Antibody Fv mutants against a DNA-binding response regulator

Target, a DNA-binding response regulator from Actinomycetota: MTRVVAFVPDLMDRSRLMGTPGLELADRLEDLQAAATGAQLVLIDLSRPGALEVVPSLAPTPVIGFASHVDRDLLAAARRAGCARAVPRSTVLARRDGLERLLDDQSEDGPA

Starting Fv, with VH and VL each numbered sequentially: VH: QVQLVQSGAEVKKPGASVKVSCKASGYTGDNFFIHWVRQAPGQGLEWIGEFIPKYNLKNYNEKFKSKATMTVDTSTNTAYMELSSLRSEDTAVYYCASERNSSSDTLDSYWGQGTLVTVSS VL: DIQMTQSPSSLSASVGDRVTITCSASSSAQLSYWYQQKPGKAPKLLIYDASKLQSGVPSRFSGSGSGTDYTFTISSLQPEDIATYYCQQFANPIFTFGQGTKVEIK

In silico complex, binder last:
Amino acid sequence: MTRVVAFVPDLMDRSRLMGTPGLELADRLEDLQAAATGAQLVLIDLSRPGALEVVPSLAPTPVIGFASHVDRDLLAAARRAGCARAVPRSTVLARRDGLERLLDDQSEDGPA
Amino acid sequence: QVQLVQSGAEVKKPGASVKVSCKASGYTGDNFFIHWVRQAPGQGLEWIGEFIPKYNLKNYNEKFKSKATMTVDTSTNTAYMELSSLRSEDTAVYYCASERNSSSDTLDSYWGQGTLVTVSS
Amino acid sequence: DIQMTQSPSSLSASVGDRVTITCSASSSAQLSYWYQQKPGKAPKLLIYDASKLQSGVPSRFSGSGSGTDYTFTISSLQPEDIATYYCQQFANPIFTFGQGTKVEIK
């Protein structure tokens, strides 16, 4: 089964993701690099302080970052930091039962 | 409204360093993506690197990793690129460029006028 | 790092001709751009995101493509289009320019 490690501290977002098969929630950014070892995907809430700056350290594990759809510069910077995808928050929540499929679908990526 | 104005031409000897400046006017805050690009006489464009000051994110072309250092002074909205250990093949026009992803799925793109750096004995 | 091949390196065409320039990469690009550069001037962005026309750019310029292969077209060459054209691609986290295509009028 696909192992996904996620940093998603927002309680409502966590509630919507709970029960997702293979999902493991990290409580702190500082734990994410170690928890991501051996993971097939990392999911990260980019809206949190320091989140973007951690992304380069997560290579080579694929990273999907998310933020509000209006945070265009943050979504663009996430791609430059190494995210495989940088998508609106709604995109992640809509596909919680198939998060790994986001790696194959590039139609909703944020701006360059 | 955005303008990028670069420092003037420089003549340097091999082994010296040079620091090129790129002052942005009409910009607000620290939410711009700065690129540095060079063009040797009669040659094509080479991307040197990108610096995103808001996130302190720097990406360099591997060719320039040990040659170029990018910085920004956000209090003056001025980007800098320092080139070290100059050689004659570093003679080129050096451009700064800036991009911003605006709210309407548009890409704002601005270029400085270029700075000629000449390296000769 | 990706390897980029822009073709042709130069071309000469008549006013009104369709001009096509290609840019091929060794691996898939995530973003693709086309620039125009006139002698003594900084490059000017014409096309971003493979096919999106920058504001103020005439509609005779167009771009298409995906993955490794991208195409830039001038549908009806005009005298003011004499320039060197460059593709640029992003393959995370590196940008790479093509070698350039010099376009001249016969």
């Amino acid at each position: 089964m696909t192992r996904v490690v996620a940093f998603v501290p927002d309680l409502m977002d966590r509630s919507r993701l709970m029960g997702t098969p293979g999902l493991e929630l990290a409580d702190r950014l500082e734990d994410l690099q170690a928890a991501a070892t051996g993971a097939q995907l990392v999911l990260i809430d980019l809206s949190r302080p320091g989140a973007l700056e951690v992304v380069p350290s997560l290579a080579p594990t694929p990273v999907i970052g998310f933020a509000s759809h209006v945070d265009r510069d943050l979504l663009a910077a996430a791609r430059r930091a190494g995210c495989a995808r940088a998508v609106p928050r709604s995109t992640v929540l809509a596909r919680r039962d198939g998060l790994e499929r986001l790696l194959d679908d590039q139609s909703e990526d944020g701006p360059a | 409204q955005v303008q990028l104005v670069q420092s003037g031409a420089e003549v340097k000897k091999p082994g010296a360093s040079v620091k090129v400046s790129c002052k942005a006017s009409g910009y607000t805050g620290d939410n711009f993506f700065i690129h540095w690009v060079r063009q040797a006489p009669g040659q094509g464009l080479e991307w040197i690197g990108e610096f995103i000051p808001k996130y302190n994110l720097k990406n360099y072309n591997e060719k320039f990793k040990s040659k170029a250092t990018m910085t920004v002074d956000t209090s003056t909205n001025t980007a800098y690129m320092e080139l070290s250990s100059l050689r004659s093949e570093d003679t080129a026009v050096y451009y700064c460029a800036s991009e911003r992803n605006s709210s309407s799925d548009t890409l704002d793109s601005y270029w400085g006028q270029g700075t000629l750096v000449t390296v000769s004995s | 790092d990706i390897q980029m091949t822009q073709s042709p390196s130069s071309l000469s065409a008549s006013v009104g001709d369709r001009v096509t320039i290609t840019c091929s990469a060794s691996s898939s690009a995530q973003l693709s751009y086309w620039y125009q550069q006139k002698p003594g001037k900084a490059p000017k962005l014409l096309i971003y995101d493979a096919s999106k026309l920058q504001s103020g750019v005439p509609s005779r310029f167009s771009g298409s493509g995906s993955g490794t292969d991208y195409t830039f077209t001038i549908s009806s060459l005009q005298p003011e289009d004499i320039a060197t054209y460059y593709c640029q691609q992003f393959a995370n986290p590196i940008f790479t320019f093509g070698q350039g295509t010099k376009v001249e009028i016969k």

All structures and binding changes here are computed predictions, not laboratory observations.

1. Q: VH Lys58, in CDR-H2, has no lasting contact with the target. What does p.Lys58Leu do? A: Predicted binding is essentially unchanged, and the starting design remains the incumbent. The leucine makes no lasting contact either, which probably explains the result, although the VH Ser104 backbone gains a hydrogen bond to target Arg72.

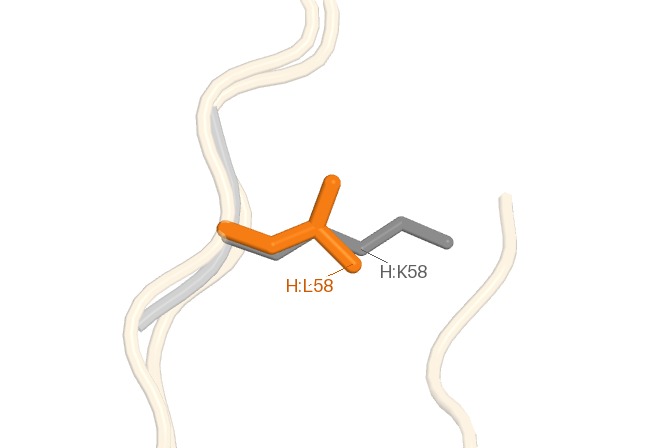
VH p.Lys58Leu, with the old side chain gray and the new one orange; target residues, blue when shown, are too distant to appear. Here and below, any dashes link polar atoms that lie close in one sampled model; the discussion ignores those that don't recur across predictions.

2. Q: VH Ser102, in CDR-H3, grazes target Arg72. How does p.Ser102Leu fare? A: The replacement is computed to be neutral and is not kept. Leucine finds no stable partner on the target, so its added hydrophobic surface seems to go unused.

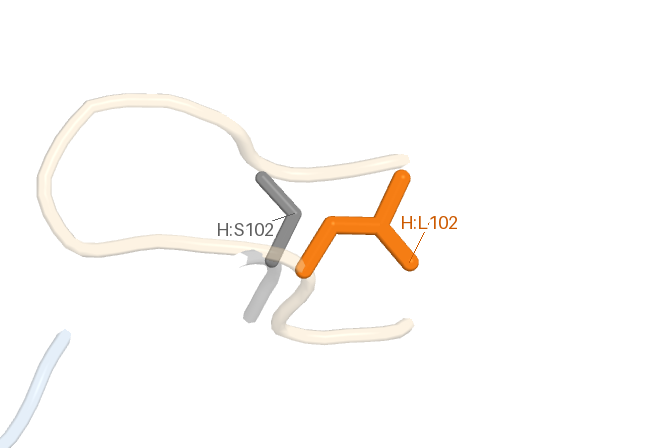
VH p.Ser102Leu, with no target residue near enough to draw.

3. Q: VH Tyr55, in CDR-H2, rests against target Leu52, Leu74 and Ala77. What follows from p.Tyr55Asn? A: The mutant is far less likely to bind, by the model, and is dropped. It cannot be placed reliably on the target. A small polar amide probably cannot cover this hydrophobic patch as the aromatic ring does.

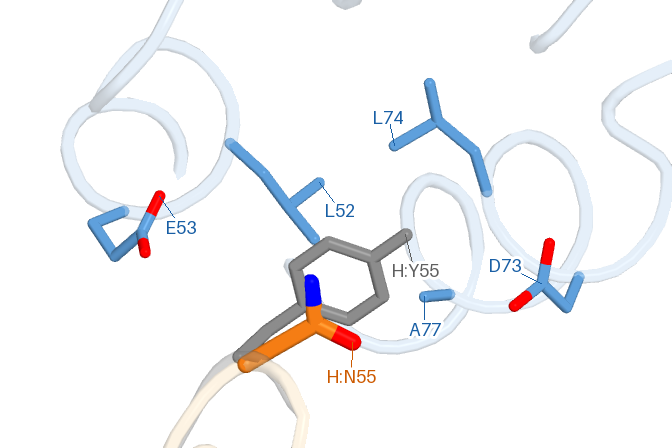
VH p.Tyr55Asn, overlaid on the incumbent's pose, with target Leu52, Leu74 and Ala77.

4. Q: VH Leu57, also in CDR-H2, lies against Arg80 and Ala81 of a target helix. What is the effect of p.Leu57His? A: It brings a large predicted loss, so leucine stays. No dependable binding geometry emerges. The flat, polar imidazole may be a poor match for the alanine methyl and the aliphatic stem of the arginine.

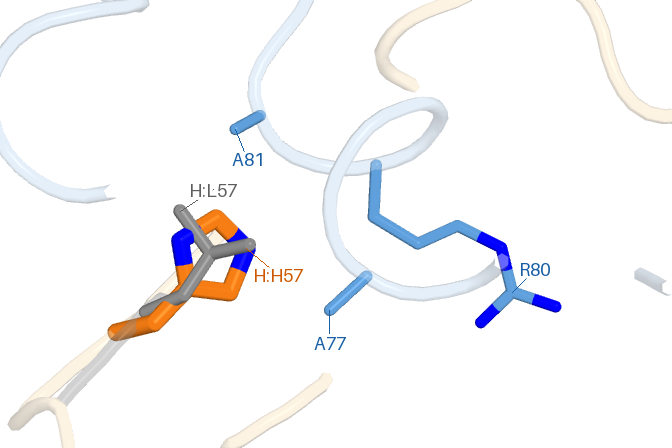
VH p.Leu57His, overlaid on the incumbent's pose, with target Ala77, Arg80 and Ala81.

5. Q: VH Ile52 in CDR-H2 contacts target Ala77 and Arg80, and VL Phe95 in CDR-L3 contacts the same arginine. What happens with VH p.Ile52Leu plus VL p.Phe95Tyr? A: The pair is computed to be highly unfavorable and is discarded. The modelled complex is too uncertain to give contacts. Shifted branching or an extra hydroxyl could upset a close fit around target Arg80, but neither replacement is tested alone.

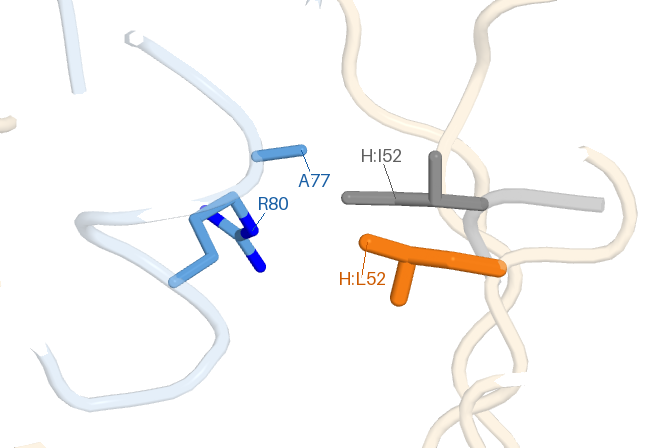
VH p.Ile52Leu beside target Ala77 and Arg80.

6. Q: VH Tyr55 covers target Leu52, Leu74 and Ala77, while VH Asp105 in CDR-H3 has no persistent target partner. How does p.Tyr55Arg with p.Asp105Gln compare? A: This is a much poorer predicted binder, and the incumbent stands. The model settles on no trustworthy placement. Putting a charge on the hydrophobic patch is a plausible cause, in line with mutant 3, though the glutamine may contribute.

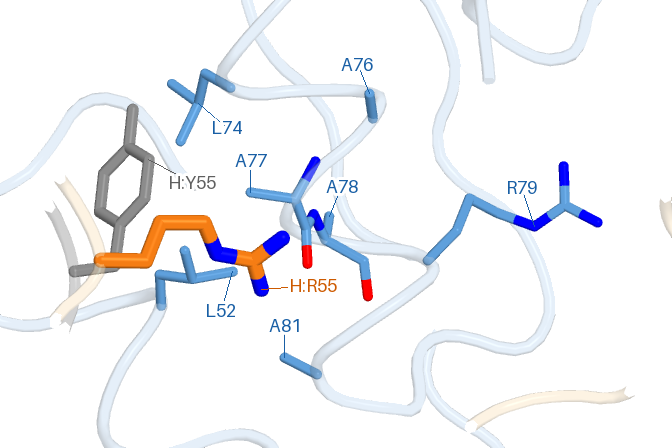
VH p.Tyr55Arg, overlaid on the incumbent's pose, with target residues including Leu52, Leu74 and Ala77.

7. Q: VH Ser102 and Ser103, in CDR-H3, both brush target Arg72. What comes of combining p.Ser102Leu and p.Ser103Pro? A: Together they are predicted to boost binding, and this mutant becomes the incumbent. Both residues touch target Arg72 only lightly, and the proline also skims target Val70. Since the leucine alone is neutral, the replacement at 103 appears to matter, by itself or with its neighbor. These faint contacts do not explain the gain; the loop may sit differently.

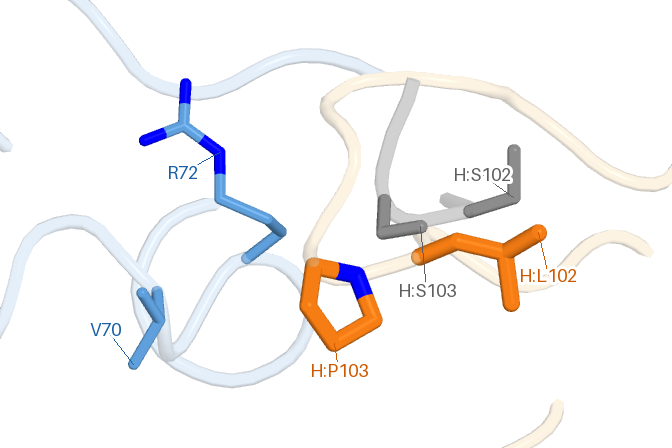
VH p.Ser102Leu and p.Ser103Pro near target Val70 and Arg72.

8. Q: In the incumbent, VH Asp105 of CDR-H3 now forms a salt bridge with target Arg72. What does p.Asp105Ala do? A: It is predicted to diminish binding, so aspartate is retained. Alanine hardly reaches the arginine, and the missing charge pair is the likely cost.

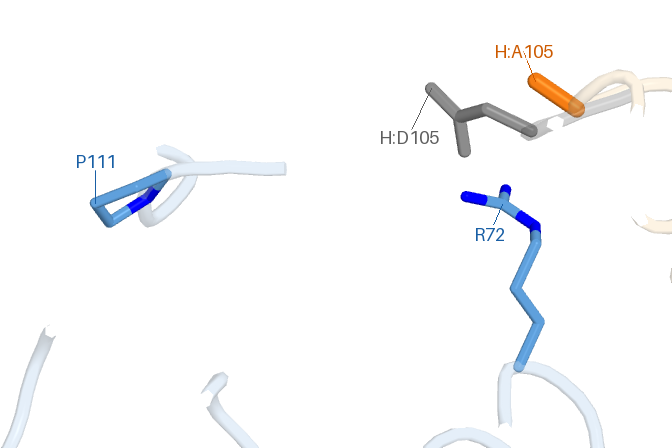
VH p.Asp105Ala with target Arg72 and Pro111.

9. Q: VH Asn101, in CDR-H3, sits against target Arg72, Pro111 and Ala112 and hydrogen-bonds to the backbone of that alanine. How does p.Asn101His fare? A: The mutant is a better predicted binder and takes over as incumbent. Histidine gives up the hydrogen bond but keeps those neighbors and adds target Asp73 and Ala76. VH Tyr55 also gains a hydrogen bond to target Asp73. The larger ring probably helps by extending contact onto the helix.

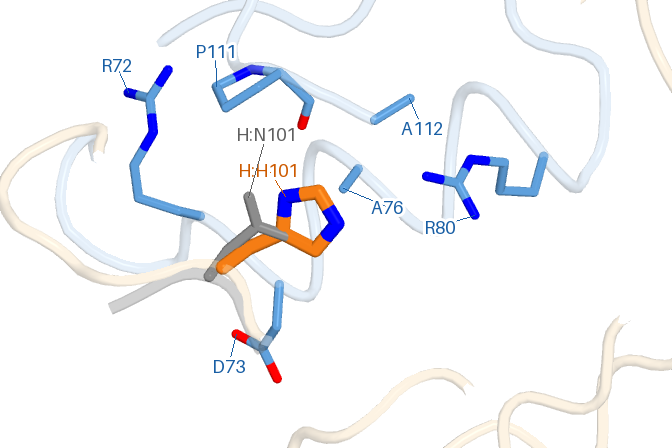
VH p.Asn101His among target Arg72, Asp73, Ala76, Pro111 and Ala112.

10. Q: VH Phe33, in CDR-H1, lies across target Asp73, Ala76, Ala77 and Arg80. What is the result of p.Phe33Arg? A: By the model, binding becomes far less likely, and phenylalanine stays. No reliable arrangement of the complex is found. Although arginine could in principle pair with the aspartate, it probably covers the alanines poorly and repels target Arg80.

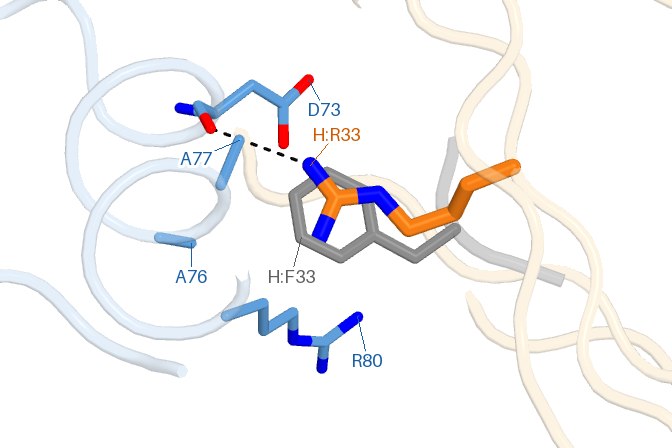
VH p.Phe33Arg with target Asp73, Ala76, Ala77 and Arg80.

11. Q: VL Asn92, in CDR-L3, leans on Gly82 in a target loop. What follows from p.Asn92Gly? A: The prediction hardly moves, and the incumbent is unchanged. Glycine keeps no regular contact with the target, which suggests that this side chain contributes little.

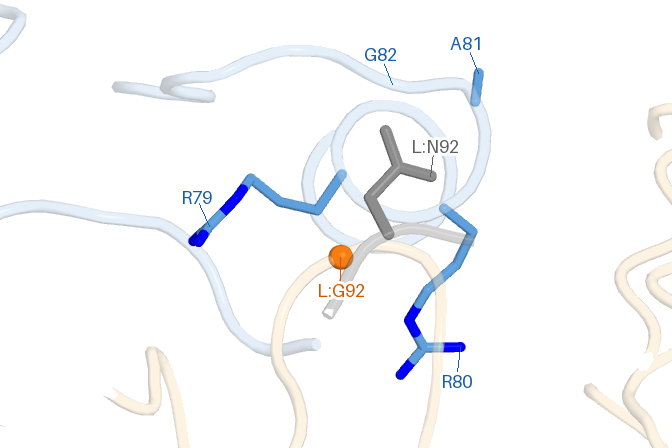
VL p.Asn92Gly near target Arg79, Arg80, Ala81 and Gly82.

12. Q: VL Leu31, in CDR-L1, contacts the target's terminal Ala112. What does p.Leu31His do? A: There is no clear predicted gain or loss, so it is not adopted. Histidine only skims target Arg79 and Gly110, apparently trading one minor interaction for another.

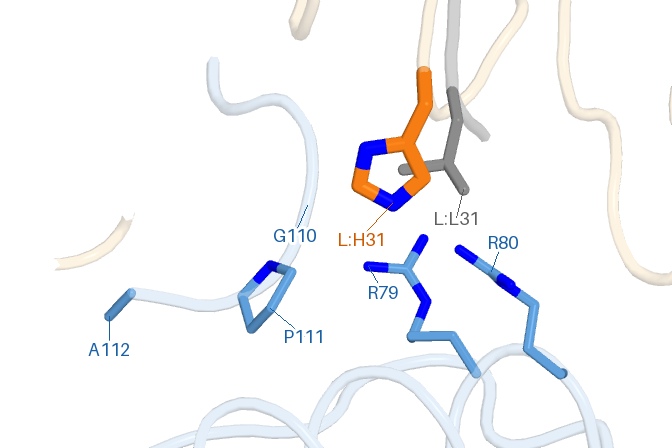
VL p.Leu31His with target Arg79, Arg80, Gly110 and Ala112.

13. Q: VH Tyr55 covers target Leu52, Leu74 and Ala77 and hydrogen-bonds to target Asp73, while VH Leu102 grazes target Arg72. How does p.Tyr55Phe with p.Leu102Pro compare? A: The mutant is about as likely to bind, by the model, and neither replacement is carried forward. Phenylalanine covers the same patch and touches target Asp73 without the hydrogen bond, while VH Asn31 loses contact with that aspartate. The backbones of VH Pro102, Ser104 and Thr106 gain hydrogen bonds to target Arg72. The ring at 55 seems to matter more than its hydroxyl, though the two changes could offset each other.

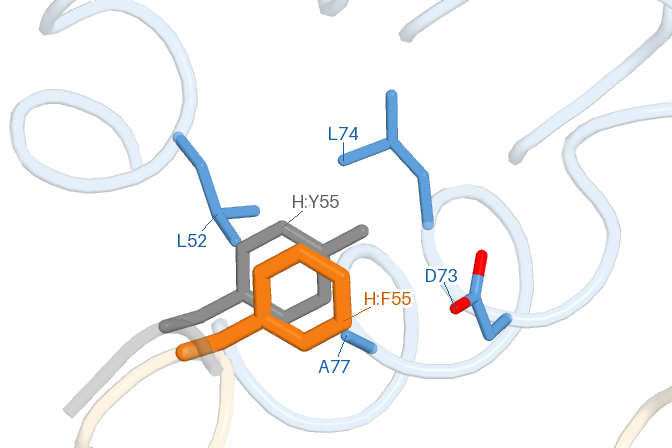
VH p.Tyr55Phe with target Leu52, Asp73, Leu74 and Ala77.

14. Q: VL Leu31, in CDR-L1, still rests on target Ala112. What is the effect of p.Leu31Glu? A: It is computed to be favorable and joins the incumbent. Glutamate forms salt bridges with target Arg79 and Arg80, and VL Gln30 gains a hydrogen bond to the backbone of target Cys83. As leucine and histidine perform alike here, negative charge is the likely advantage.

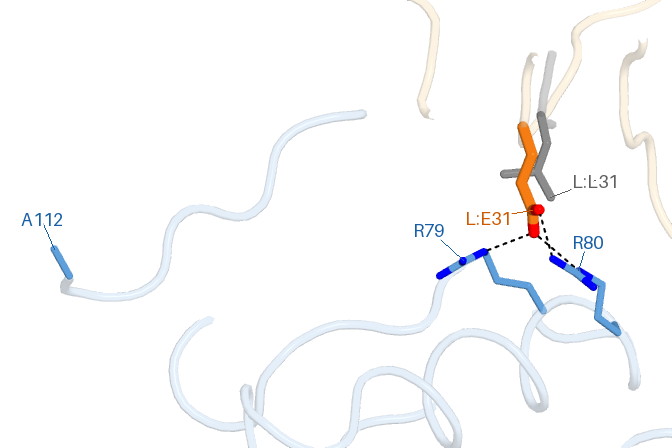
VL p.Leu31Glu with target Arg79, Arg80 and Ala112.

15. Q: VH Phe33 spans target Asp73, Ala76, Ala77 and Arg80, and VH His101 meets target Arg72, Asp73 and Ala76. What happens with p.Phe33Met plus p.His101Gln? A: Predicted binding diminishes sharply, so both rings stay. Methionine loses target Asp73, and glutamine only brushes target Arg72 and Asp73. The salt bridge from VH Lys54 to target Asp73 disappears, as does the bond from VL Gln30 to target Cys83. New hydrogen bonds, from VH Asn31 to target Asp73 and from VL Asn92 to the target backbone at Arg79 and Cys83, do not compensate. Flexible chains may fit this helix less snugly than rings, but each replacement's share is unknown.

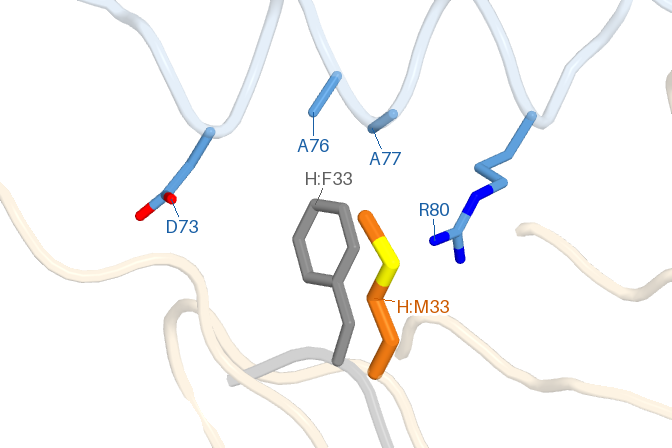
VH p.Phe33Met with target Asp73, Ala76, Ala77 and Arg80.

16. Q: VH Asp30, in CDR-H1, makes no sustained target contact. How does p.Asp30Asn fare? A: It is computed to be neutral, and the incumbent stands. Asparagine also stays clear of the target, so the charge here appears unimportant.

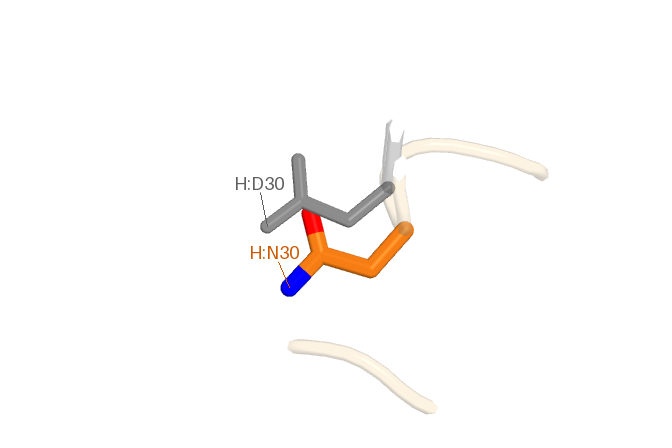
VH p.Asp30Asn, with no target residue within drawing range.

17. Q: VH Pro103, in CDR-H3, lightly touches target Val70 and Arg72. What does p.Pro103Tyr do? A: The mutant is a comparable predicted binder, and proline is kept. Tyrosine settles against target Val70. That contact may balance any loop shaping lost with the proline, or the position may simply accept either residue.

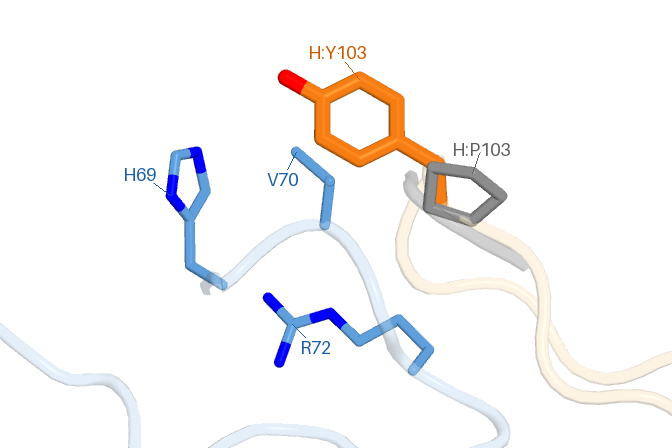
VH p.Pro103Tyr near target His69, Val70 and Arg72.

The best design overall is mutant 14, a far better predicted binder than the start, with a confidently modelled interface. It carries VH p.Asn101His, p.Ser102Leu and p.Ser103Pro, together with VL p.Leu31Glu.

Final sequence: VH: QVQLVQSGAEVKKPGASVKVSCKASGYTGDNFFIHWVRQAPGQGLEWIGEFIPKYNLKNYNEKFKSKATMTVDTSTNTAYMELSSLRSEDTAVYYCASERHLPSDTLDSYWGQGTLVTVSS VL: DIQMTQSPSSLSASVGDRVTITCSASSSAQESYWYQQKPGKAPKLLIYDASKLQSGVPSRFSGSGSGTDYTFTISSLQPEDIATYYCQQFANPIFTFGQGTKVEIK

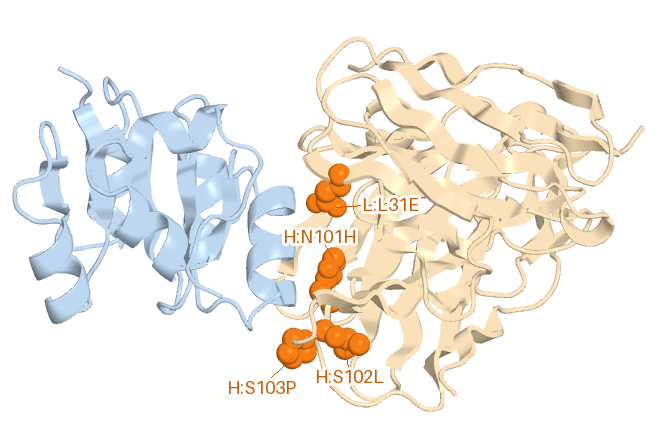
The whole final complex, with the target pale blue, the binder pale orange and the side chains that differ from the start as orange spheres.

The predictions favor a binder that covers the target helix from Arg72 to Ala81 with rings and nonpolar side chains. That means phenylalanine at VH 33 over target Ala76 and Ala77, histidine at VH 101 beside it, and tyrosine or perhaps phenylalanine at VH 55 on target Leu52, Leu74 and Ala77. VH Ile52 and Leu57 and VL Phe90 and Phe95 surround target Arg80.

They also favor acidic partners for the target's arginines: VH Glu50 and Glu99 for Arg80, VL Glu31 for Arg79 and Arg80, and VH Asp105 for Arg72. The two VH glutamates are never varied, so their role rests on modelled contacts alone. At VH 103, proline or tyrosine appears preferable to serine, at least alongside VH Leu102, while VH 30, 58 and 102 and VL 92 tolerate the replacements tried.

By the model, the changes to avoid are a small polar or positively charged residue in place of the ring at VH 55, histidine at VH 57, arginine at VH 33 and removal of the acid at VH 105. The same goes for exchanging the rings at VH 33 and 101 together for flexible chains, and for the seemingly conservative pairing of VH p.Ile52Leu with VL p.Phe95Tyr around target Arg80.